Fitting a helical minibinder to a BIG2 domain-containing protein

A binder for this site had to reconcile two kinds of chemistry. The surface offered exposed hydrophobic side chains, which favor being covered, but they lay among lysines, arginines and loop backbone, whose polar groups are costly to take out of water without a new partner. The target was a BIG2 domain-containing protein from Blautia obeum, possibly just one domain of it, and the binder was a 63-residue helical miniprotein.

Target sequence: MEKRFDVNMKKIPLKVKQSVTLKTPLKWVSINNCKSGNKKIATVTKNGKVKGIRAGKTYITVTLSNGCTGKIPVTVQKGNVRASRLTLNAKKINLKRKRSFTLKPSLFPITAREKITYKSSNTKIATVNKNGRIVAKKAGTVTIRVTAGKAKARCKVTVKK

Starting binder: DPRTSERILYGLLADVLSDPRAKPSPAELVEEMRRYVDWYAEHEGDERAARRLRRAVRRWARR

Predicted structure:
């Protein structure tokens, strides 16, 4: 059987002074040790908190409690990390009139920082506010478009009386 | 690849069962595997692989 090196980032792009914490998806697999390849570029705590110090490239060596060891490349940059992918907590929902649902976007890489915008294709059928809360207004079907830089996702909303 | 989904599932089970402090009930183990599949789908970005893994977990959970 092949044990997995599972952490929440396989690459760590960071802005200078930005931090991100490495996490494992299984509660029974934890981070035992972390080591930075160059502390002048990026530091890491034993809990897996990585901080960008100066623009450059290095790696973080991580040892997991399941015995796996991996090197995670780190790139520290002066500007914000851009999103390449955006996911939503729902791609398709059904709502009765006057009911609401809040979209919860996730950007990838998780260090990406983008303004998130929402747009309804027909606000007479359903609206969406700046925080992603959809309110059903009138029976019909609409698409809520979510944008974060170049990353995009959609949610189809079917409103019933 | 079906072999990849089975390797992932068996590796997850090995990780869970190798912790001497972990004593999950069958229901807890199933829930953890389902949660891992959701994480895998979101973080790996490979929807087909995630669907195959979800099916493998579902088949395993029926046993």
């Amino acid at each position: 059987m092949e044990k997995r090196f599972d952490v929440n980032m396989k690459k760590i792009p960071l802005k200078v002074k930005q931090s991100v914490t490495l996490k494992t998806p299984l509660k029974w697999v934890s981070i035992n040790n972390c080591k930075s390849g160059n502390k002048k570029i990026a530091t890491v705590t034993k809990n897996g908190k990585v901080k960008g110090i100066r623009a450059g490239k290095t790696y973080i060596t991580v040892t997991l409690s399941n015995g796996c060891t991996g090197k995670i490349p780190v790139t520290v940059q002066k500007g914000n990390v851009r999103a390449s992918r955006l996911t939503l907590n729902a791609k398709k929902i059904n709502l009765k009139r006057k009911r609401s649902f809040t979209l919860k976007p996730s950007l990838f890489p998780i260090t990406a920082r983008e303004k998130i915008t929402y747009k309804s294709s027909n606000t007479k059928i359903a609206t969406v506010n700046k925080n992603g809360r959809i309110v059903a207004k009138k029976a019909g079907t609409v698409t809520i478009r979510v944008t974060a830089g170049k990353a995009k996702a959609r949610c189809k909303v079917t409103v019933k009386k | 690849d079906p072999r990849t989904s089975e390797r992932i599932l068996y590796g997850l089970l090995a990780d869970v069962l190798s912790d001497p402090r972990a004593k999950p009930s069958p229901a807890e183990l199933v829930e953890e595997m389902r949660r891992y599949v959701d994480w895998y789908a979101e973080h790996e970005g490979d929807e087909r692989a995630a669907r195959r893994l979800r099916r493998a977990v579902r088949r395993w959970a029926r046993r």

Every structure and binding effect described here was predicted by computation, and none was measured in a laboratory.

At the start, the binder's first helix lay against the target's Met1, Arg4, Leu26, Trp28, Val29 and Asn66, and the following loop also touched Trp28. The second helix ran from the target's Lys27 and Trp28, past Pro25 and Asp6, to strands carrying Arg85, Thr87, Ser106 and Phe108. Each mutant was made from, and compared with, the best design so far, called the incumbent. Substitutions always refer to the binder.

In the model, Ala14Phe appeared to leave the binder no better or worse at binding the target. Ala14, in the first helix, had rested against the target's Met1, and the phenyl ring reached Lys3 as well. Both lie at the target's N-terminus, where covering a little more surface may be worth little. The starting design remained the incumbent.

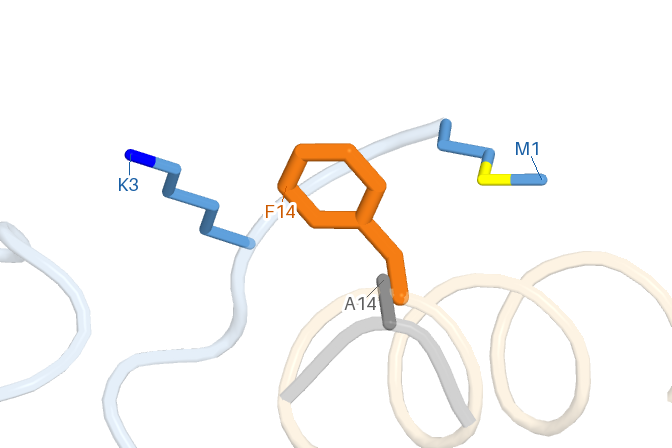
Ala14Phe beside the target's Met1 and Lys3, with the old side chain gray, the new one orange and target residues blue. In every panel, a dashed line is a polar contact in that particular model; the discussion ignores those that don't recur across predictions.

With Asp15Ser, the complex was predicted to form more readily. Asp15, also in the first helix, had touched the target's Val29 and Asn66 and hydrogen-bonded to Asn66. Serine gave up Val29, kept both interactions with Asn66 and added a hydrogen bond to the backbone of the target's Arg4. The binder's Leu12 also met Arg4, although its Ala14, Trp39 and His43 each lost some contact. A small, neutral hydroxyl probably suited this spot because it can both donate and accept hydrogen bonds and is easier to bury than a carboxylate. This mutant became the incumbent.

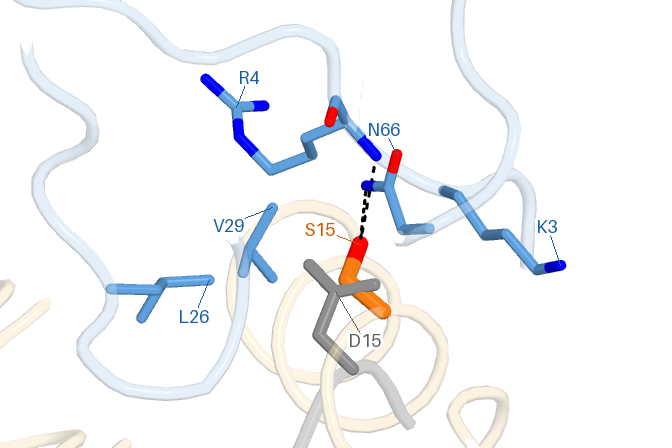
Asp15Ser among the target's Lys3, Arg4, Leu26, Val29 and Asn66.

Computed binding for Arg7Ala + Glu44Ala was essentially unaltered. Position 7, in the first helix, had no lasting contact with the target as either residue. Glu44, in the second helix, had formed a salt bridge with the target's Lys10, whereas alanine only grazed Arg85. The binder's Trp39 meanwhile picked up the target's Val7. Exposed salt bridges compete with water and often contribute little, though here other changes could have masked a loss. Neither substitution was kept.

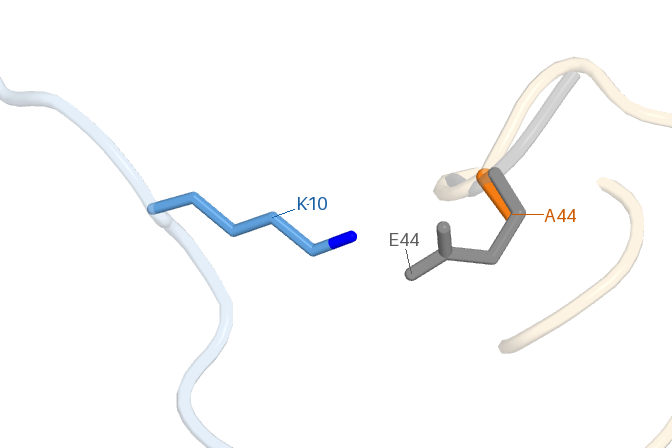
Glu44Ala and the target's Lys10.

For Ala14Val, the expected binding was on par with the incumbent's. Alanine now only brushed the target's Met1 and Lys3, and valine settled against Lys3. Elsewhere, the binder's Val16 gained contact with the target's Leu26, while Ser15 no longer nestled against Asn66. As with phenylalanine, extra hydrophobic bulk at position 14 brought no evident benefit, and alanine stayed.

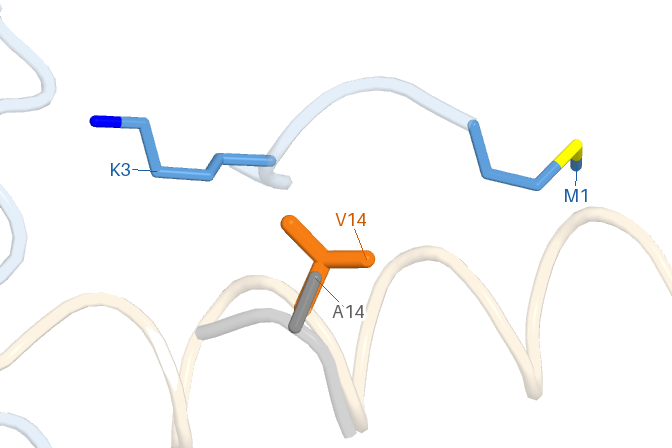
Ala14Val beside the target's Met1 and Lys3.

Against the target, Ala14Met + Pro24Phe was predicted to perform far worse than the incumbent. Methionine made only glancing contact with the target's Met1, and phenylalanine, in the binder's loop, lay against Trp28 as proline had. These contacts did not explain the drop. Since position 14 had tolerated other large residues, one suspect was the loss of proline's rigid ring, which may have shaped the loop. Neither substitution was tested alone, and both were discarded.

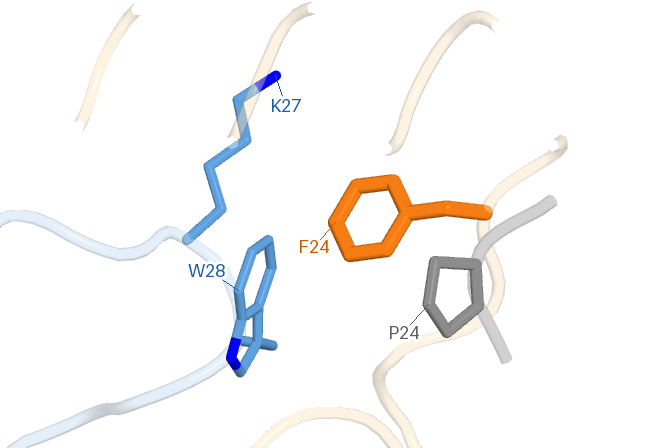
Pro24Phe near the target's Lys27 and Trp28.

Incorporating Glu47Leu was predicted to leave affinity about the same. Glu47, in the third helix, had paired with the target's Lys91, and leucine found no regular partner. The binder's Arg35 also came near the like-charged Lys27 of the target, and Ser15 lost its hydrogen bond to the Arg4 backbone. The Lys91 salt bridge thus looked dispensable, and the Arg4 bond was apparently not the whole of serine's advantage. The incumbent was unchanged.

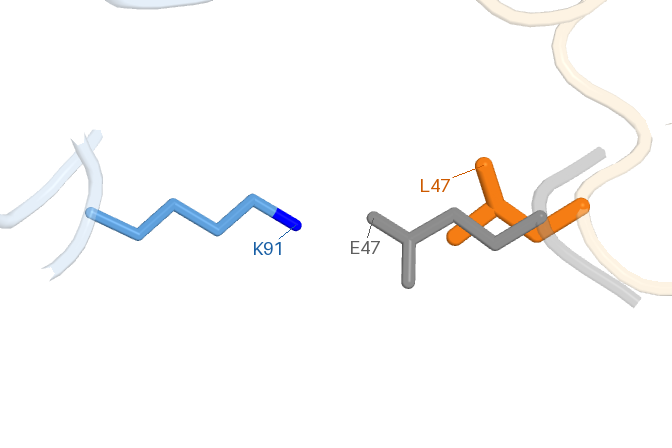
Glu47Leu and the target's Lys91.

In the model, Ser15Pro appeared to leave the binder far worse at binding. Serine had hydrogen-bonded to the target's Asn66 and the Arg4 backbone, whereas the proline mutant could not be placed on the target with confidence. Proline has neither a hydroxyl nor a backbone amide hydrogen, so it probably removed those bonds and distorted the first helix at once. Serine was retained.

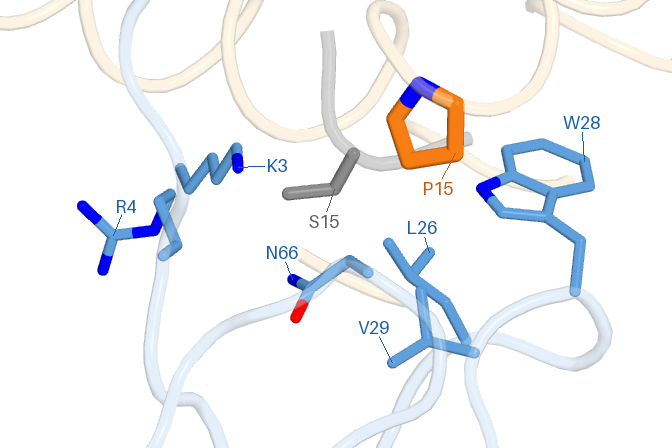
Ser15Pro with the target's Lys3, Arg4, Leu26, Trp28, Val29 and Asn66.

After Val16Lys, the complex was expected to form much less readily. Val16, in the first helix, had leaned on the indole ring of the target's Trp28, and with lysine no reliable binding arrangement emerged. A plausible reading was that a charged amine fitted poorly beside the hydrophobic Leu26 and Trp28, on a target already rich in positive charge. The substitution was dropped.

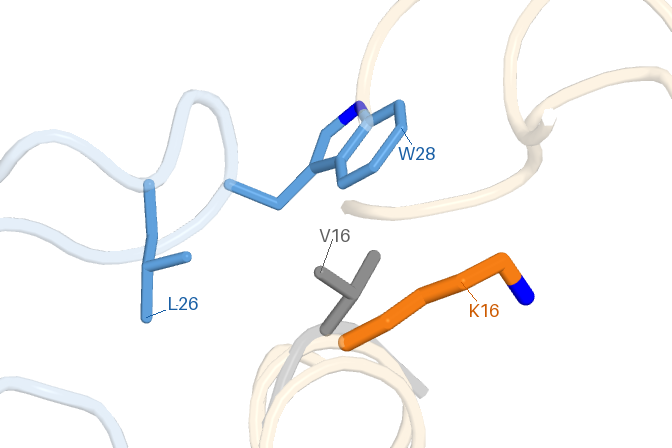
Val16Lys beside the target's Leu26 and Trp28.

Computed for Tyr10Asn + Arg35Gln, binding was weaker. In the first helix, asparagine still touched the target's Met1, as tyrosine had. In the second, glutamine lost arginine's faint contact with the target's Pro25 and Lys27. The binder's Ala14 gained contact with Met1, but Ser15 lost its bond to the Arg4 backbone and Glu32 no longer lay against Lys27. A small amide may cover methionine less well than an aromatic ring, although the pair did not isolate that effect. Neither was carried forward.

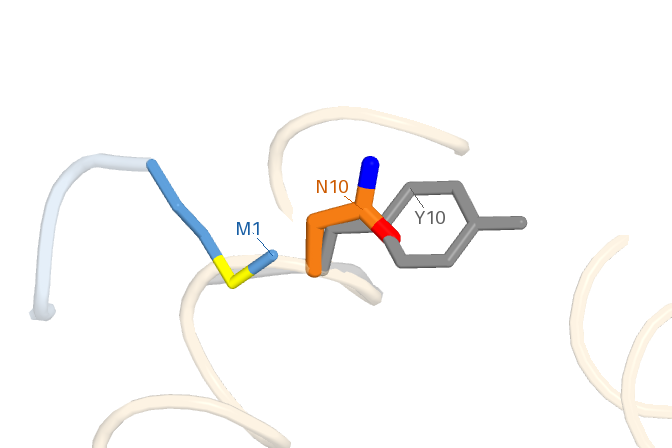
Tyr10Asn and the target's Met1.

For Glu28Arg, the expected binding was far weaker than the incumbent's. Glu28, in the second helix, had only skimmed the target's Trp28, yet the arginine mutant had no dependable position on the target. So light a contact could hardly explain this. Charge was a likelier cause, since the substitution replaced an acid with a base near the target's Lys27. Glutamate stayed.

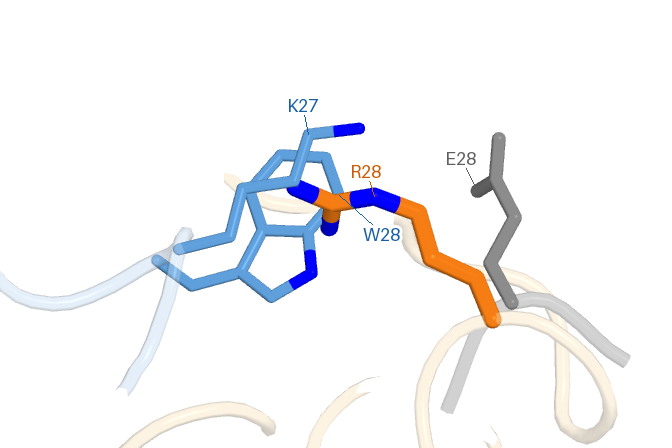
Glu28Arg, laid onto the earlier design's pose, near the target's Lys27 and Trp28.

Leu12Ala + Val16Ile was predicted to outperform the incumbent. Leu12, in the first helix, had pressed against the target's Arg4 and Leu26, and alanine scarcely reached either. One turn along, isoleucine kept valine's contact with Trp28 and extended to Leu26. The pair in effect shifted hydrophobic bulk toward the target's Leu26 and Trp28, perhaps giving a closer fit, though the credit could not be divided between the substitutions. Both were carried forward with Ser15 in the new incumbent.

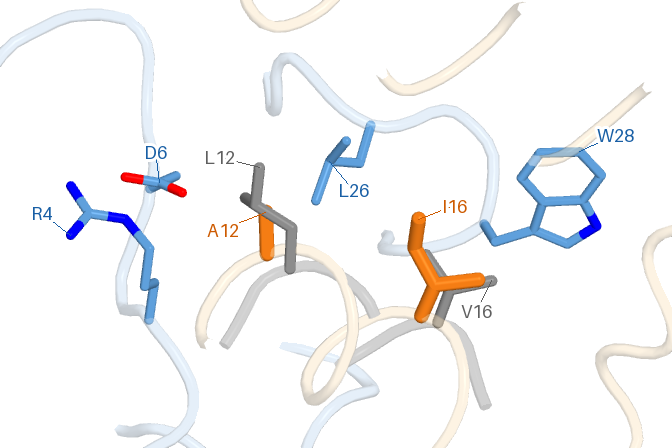
Leu12Ala + Val16Ile with the target's Arg4, Asp6, Leu26 and Trp28.

Incorporating Glu6Trp + Glu32Trp was predicted to reduce affinity. Position 6, in the first helix, stayed clear of the target. Glu32, in the second, had lain along the target's Leu26, Lys27 and Trp28 and hydrogen-bonded to the Lys27 backbone. Tryptophan bonded to the Pro25 backbone instead and touched Leu26 and Lys27, but not Trp28. Scattered gains by the binder's Ser15, Ile16 and Trp39 came with looser contact between Ser15 and the target's Asn66. The exchange at position 32 seemed the likelier cost, though both substitutions removed negative charge. The pair was set aside.

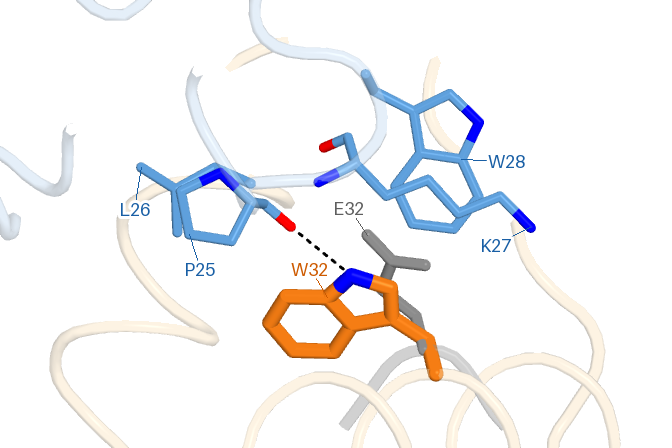
Glu32Trp beside the target's Pro25, Leu26, Lys27 and Trp28.

In the model, Ser15Thr appeared to leave the binder worse at binding. Threonine kept the hydrogen bond to the target's Arg4 backbone and touched Leu26, Val29 and Asn66, while the binder's Trp39 regained Asp6. However, the hydrogen bond to Asn66 disappeared. The added methyl group may have crowded the site and turned the hydroxyl away from that partner, a cost that broader contact did not repay. Serine again stayed.

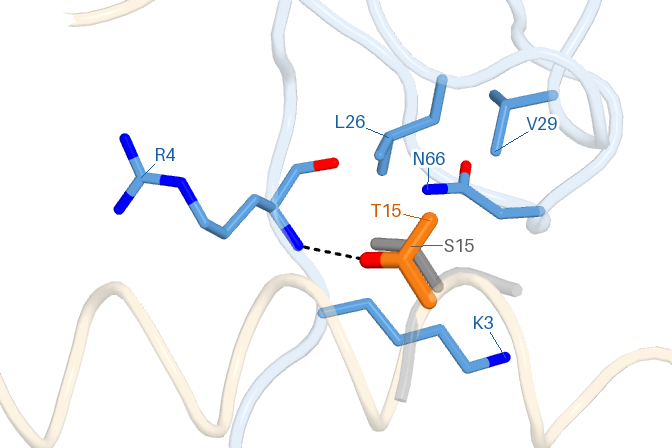
Ser15Thr among the target's Lys3, Arg4, Leu26, Val29 and Asn66.

With Ala22Asn, the complex was predicted to form more readily. Ala22, in the binder's loop, had simply rested on the target's Trp28. Asparagine preserved that contact and added a hydrogen bond to the backbone of the same residue. Its short amide probably helped by satisfying a main-chain group at the edge of the hydrophobic patch. The mutant became the incumbent.

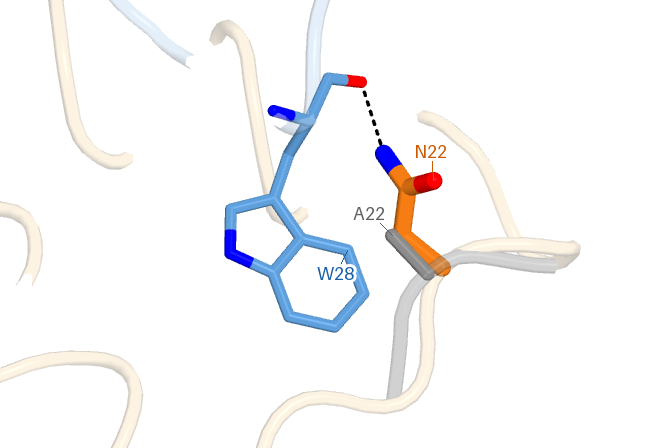
Ala22Asn and the target's Trp28.

Computed for Ser18Ala, binding was about the same. Ser18, near the end of the first helix, had been in marginal contact with the target's Lys3, and alanine sat against both Lys3 and Asn66. This serine had made no hydrogen bond to the target, which may be why its hydroxyl was not missed. The substitution was not adopted.

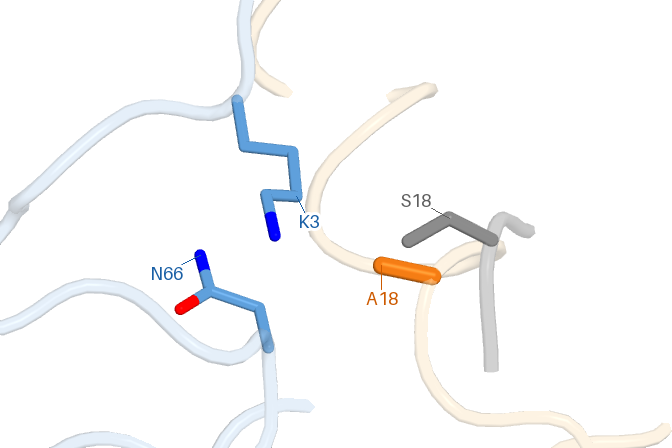
Ser18Ala beside the target's Lys3 and Asn66.

For Tyr10Ile + Glu32Trp, binding was expected to be far weaker than the incumbent's. Isoleucine maintained contact with the target's Met1. Tryptophan again traded the Lys27 backbone bond for one to Pro25 and lost Trp28. This time the binder's Asn22 also lost its hydrogen bond to the target's Trp28, Glu28 drew away from that residue, and Ser15 loosened from Asn66. Gains along the first helix, including a backbone hydrogen bond from Gly11 to the target's Arg4, did not compensate. Disruption around Trp28 was a plausible cause, though isoleucine may have contributed. Both were discarded.

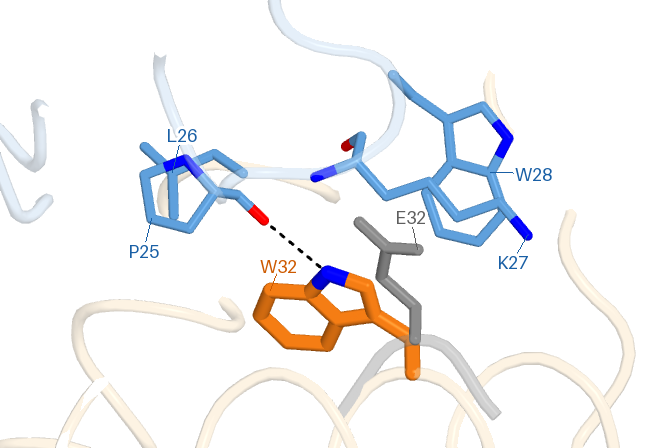
Glu32Trp with the target's Pro25, Leu26, Lys27 and Trp28.

Against the target, Tyr10Phe was predicted to perform on par with the incumbent. Phenylalanine lay against the target's Met1 just as tyrosine had, suggesting that the hydroxyl added little. Whether the ring itself was required remained open, because asparagine and isoleucine had been tried only alongside other substitutions. Tyrosine was kept.

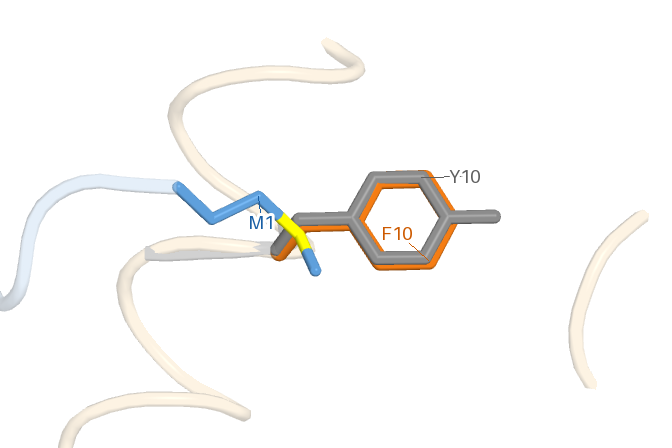
Tyr10Phe and the target's Met1.

Incorporating Glu32Tyr was predicted to reduce affinity sharply. Tyrosine touched the target's Leu26 and Lys27 but lost glutamate's contact with Trp28 and its hydrogen bond to the Lys27 backbone. The binder's Asn22 lost its bond to Trp28 and Glu47 its salt bridge to Lys91, while Ala14 gained contact with Met1. This single substitution isolated position 32 and agreed with both tryptophan mutants. A slender carboxylate, able to accept a backbone hydrogen bond, apparently suited this basic loop better than a bulky ring. Glutamate remained.

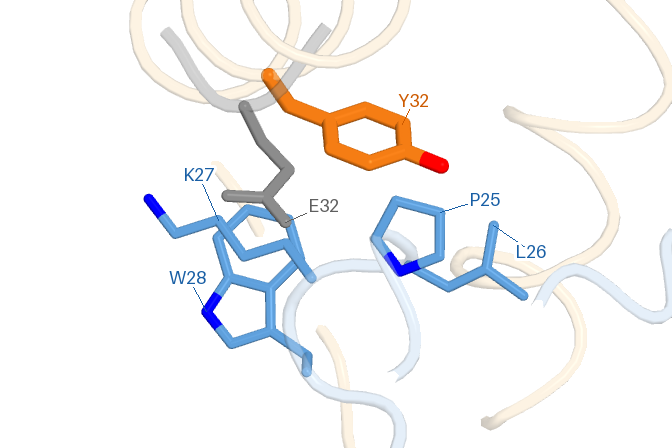
Glu32Tyr beside the target's Pro25, Leu26, Lys27 and Trp28.

In the model, Ser18Thr + Lys23Arg appeared to leave binding no better or worse. Position 18 still only grazed the target's Lys3, and position 23, in the loop, only grazed Trp28. Both substitutions conserved the chemistry of residues at the rim of the interface, and neither was kept.

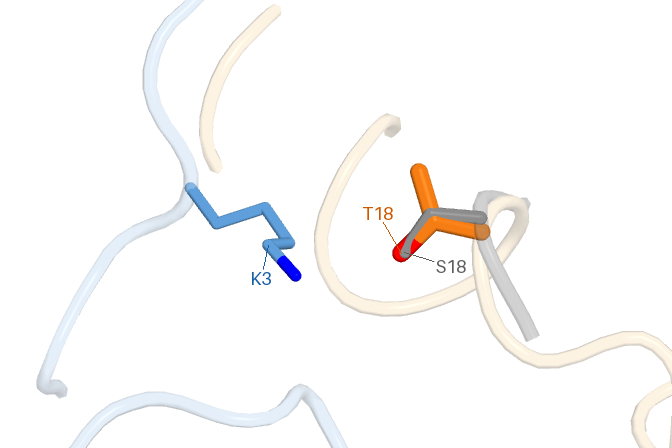
Ser18Thr and the target's Lys3.

The best design overall carried Leu12Ala + Asp15Ser + Val16Ile + Ala22Asn. It was predicted to bind far better than the starting design, with a confidently modelled interface.

Final binder: DPRTSERILYGALASILSDPRNKPSPAELVEEMRRYVDWYAEHEGDERAARRLRRAVRRWARR

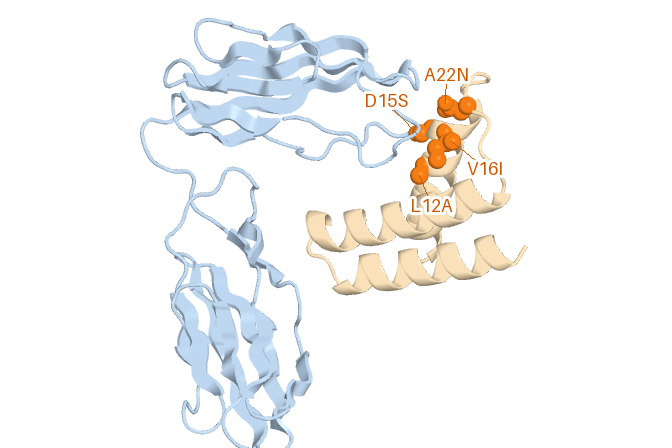
The whole final complex, with the target pale blue, the binder pale orange and side chains that differ from the start as orange spheres.

Taken together, the predictions favored a binder that covered the target's Leu26 and Trp28 while hydrogen-bonding to the backbone around them. On the binder, that meant a branched hydrophobic residue at position 16, best as isoleucine paired with alanine at 12, a small hydroxyl at 15 to reach the target's Asn66 and Arg4, asparagine at 22 for the Trp28 backbone, and glutamate at 32 for the Lys27 backbone. They also favored keeping Glu28 and, less certainly, Pro24 and an aromatic residue at 10. The binder's Ile8, Tyr36, Trp39, Glu42 and His43 supplied further contacts, from the target's Arg4, Asp6 and Pro25 to Arg85, Thr87 and Phe108, but were never varied.

The predictions offered little reward for more bulk at positions 14 and 18, and tolerated losing the outlying salt bridges from 44 and 47. They disfavored positive charge at 16 or 28, aromatic rings at 32, and proline, threonine or aspartate in place of serine at 15.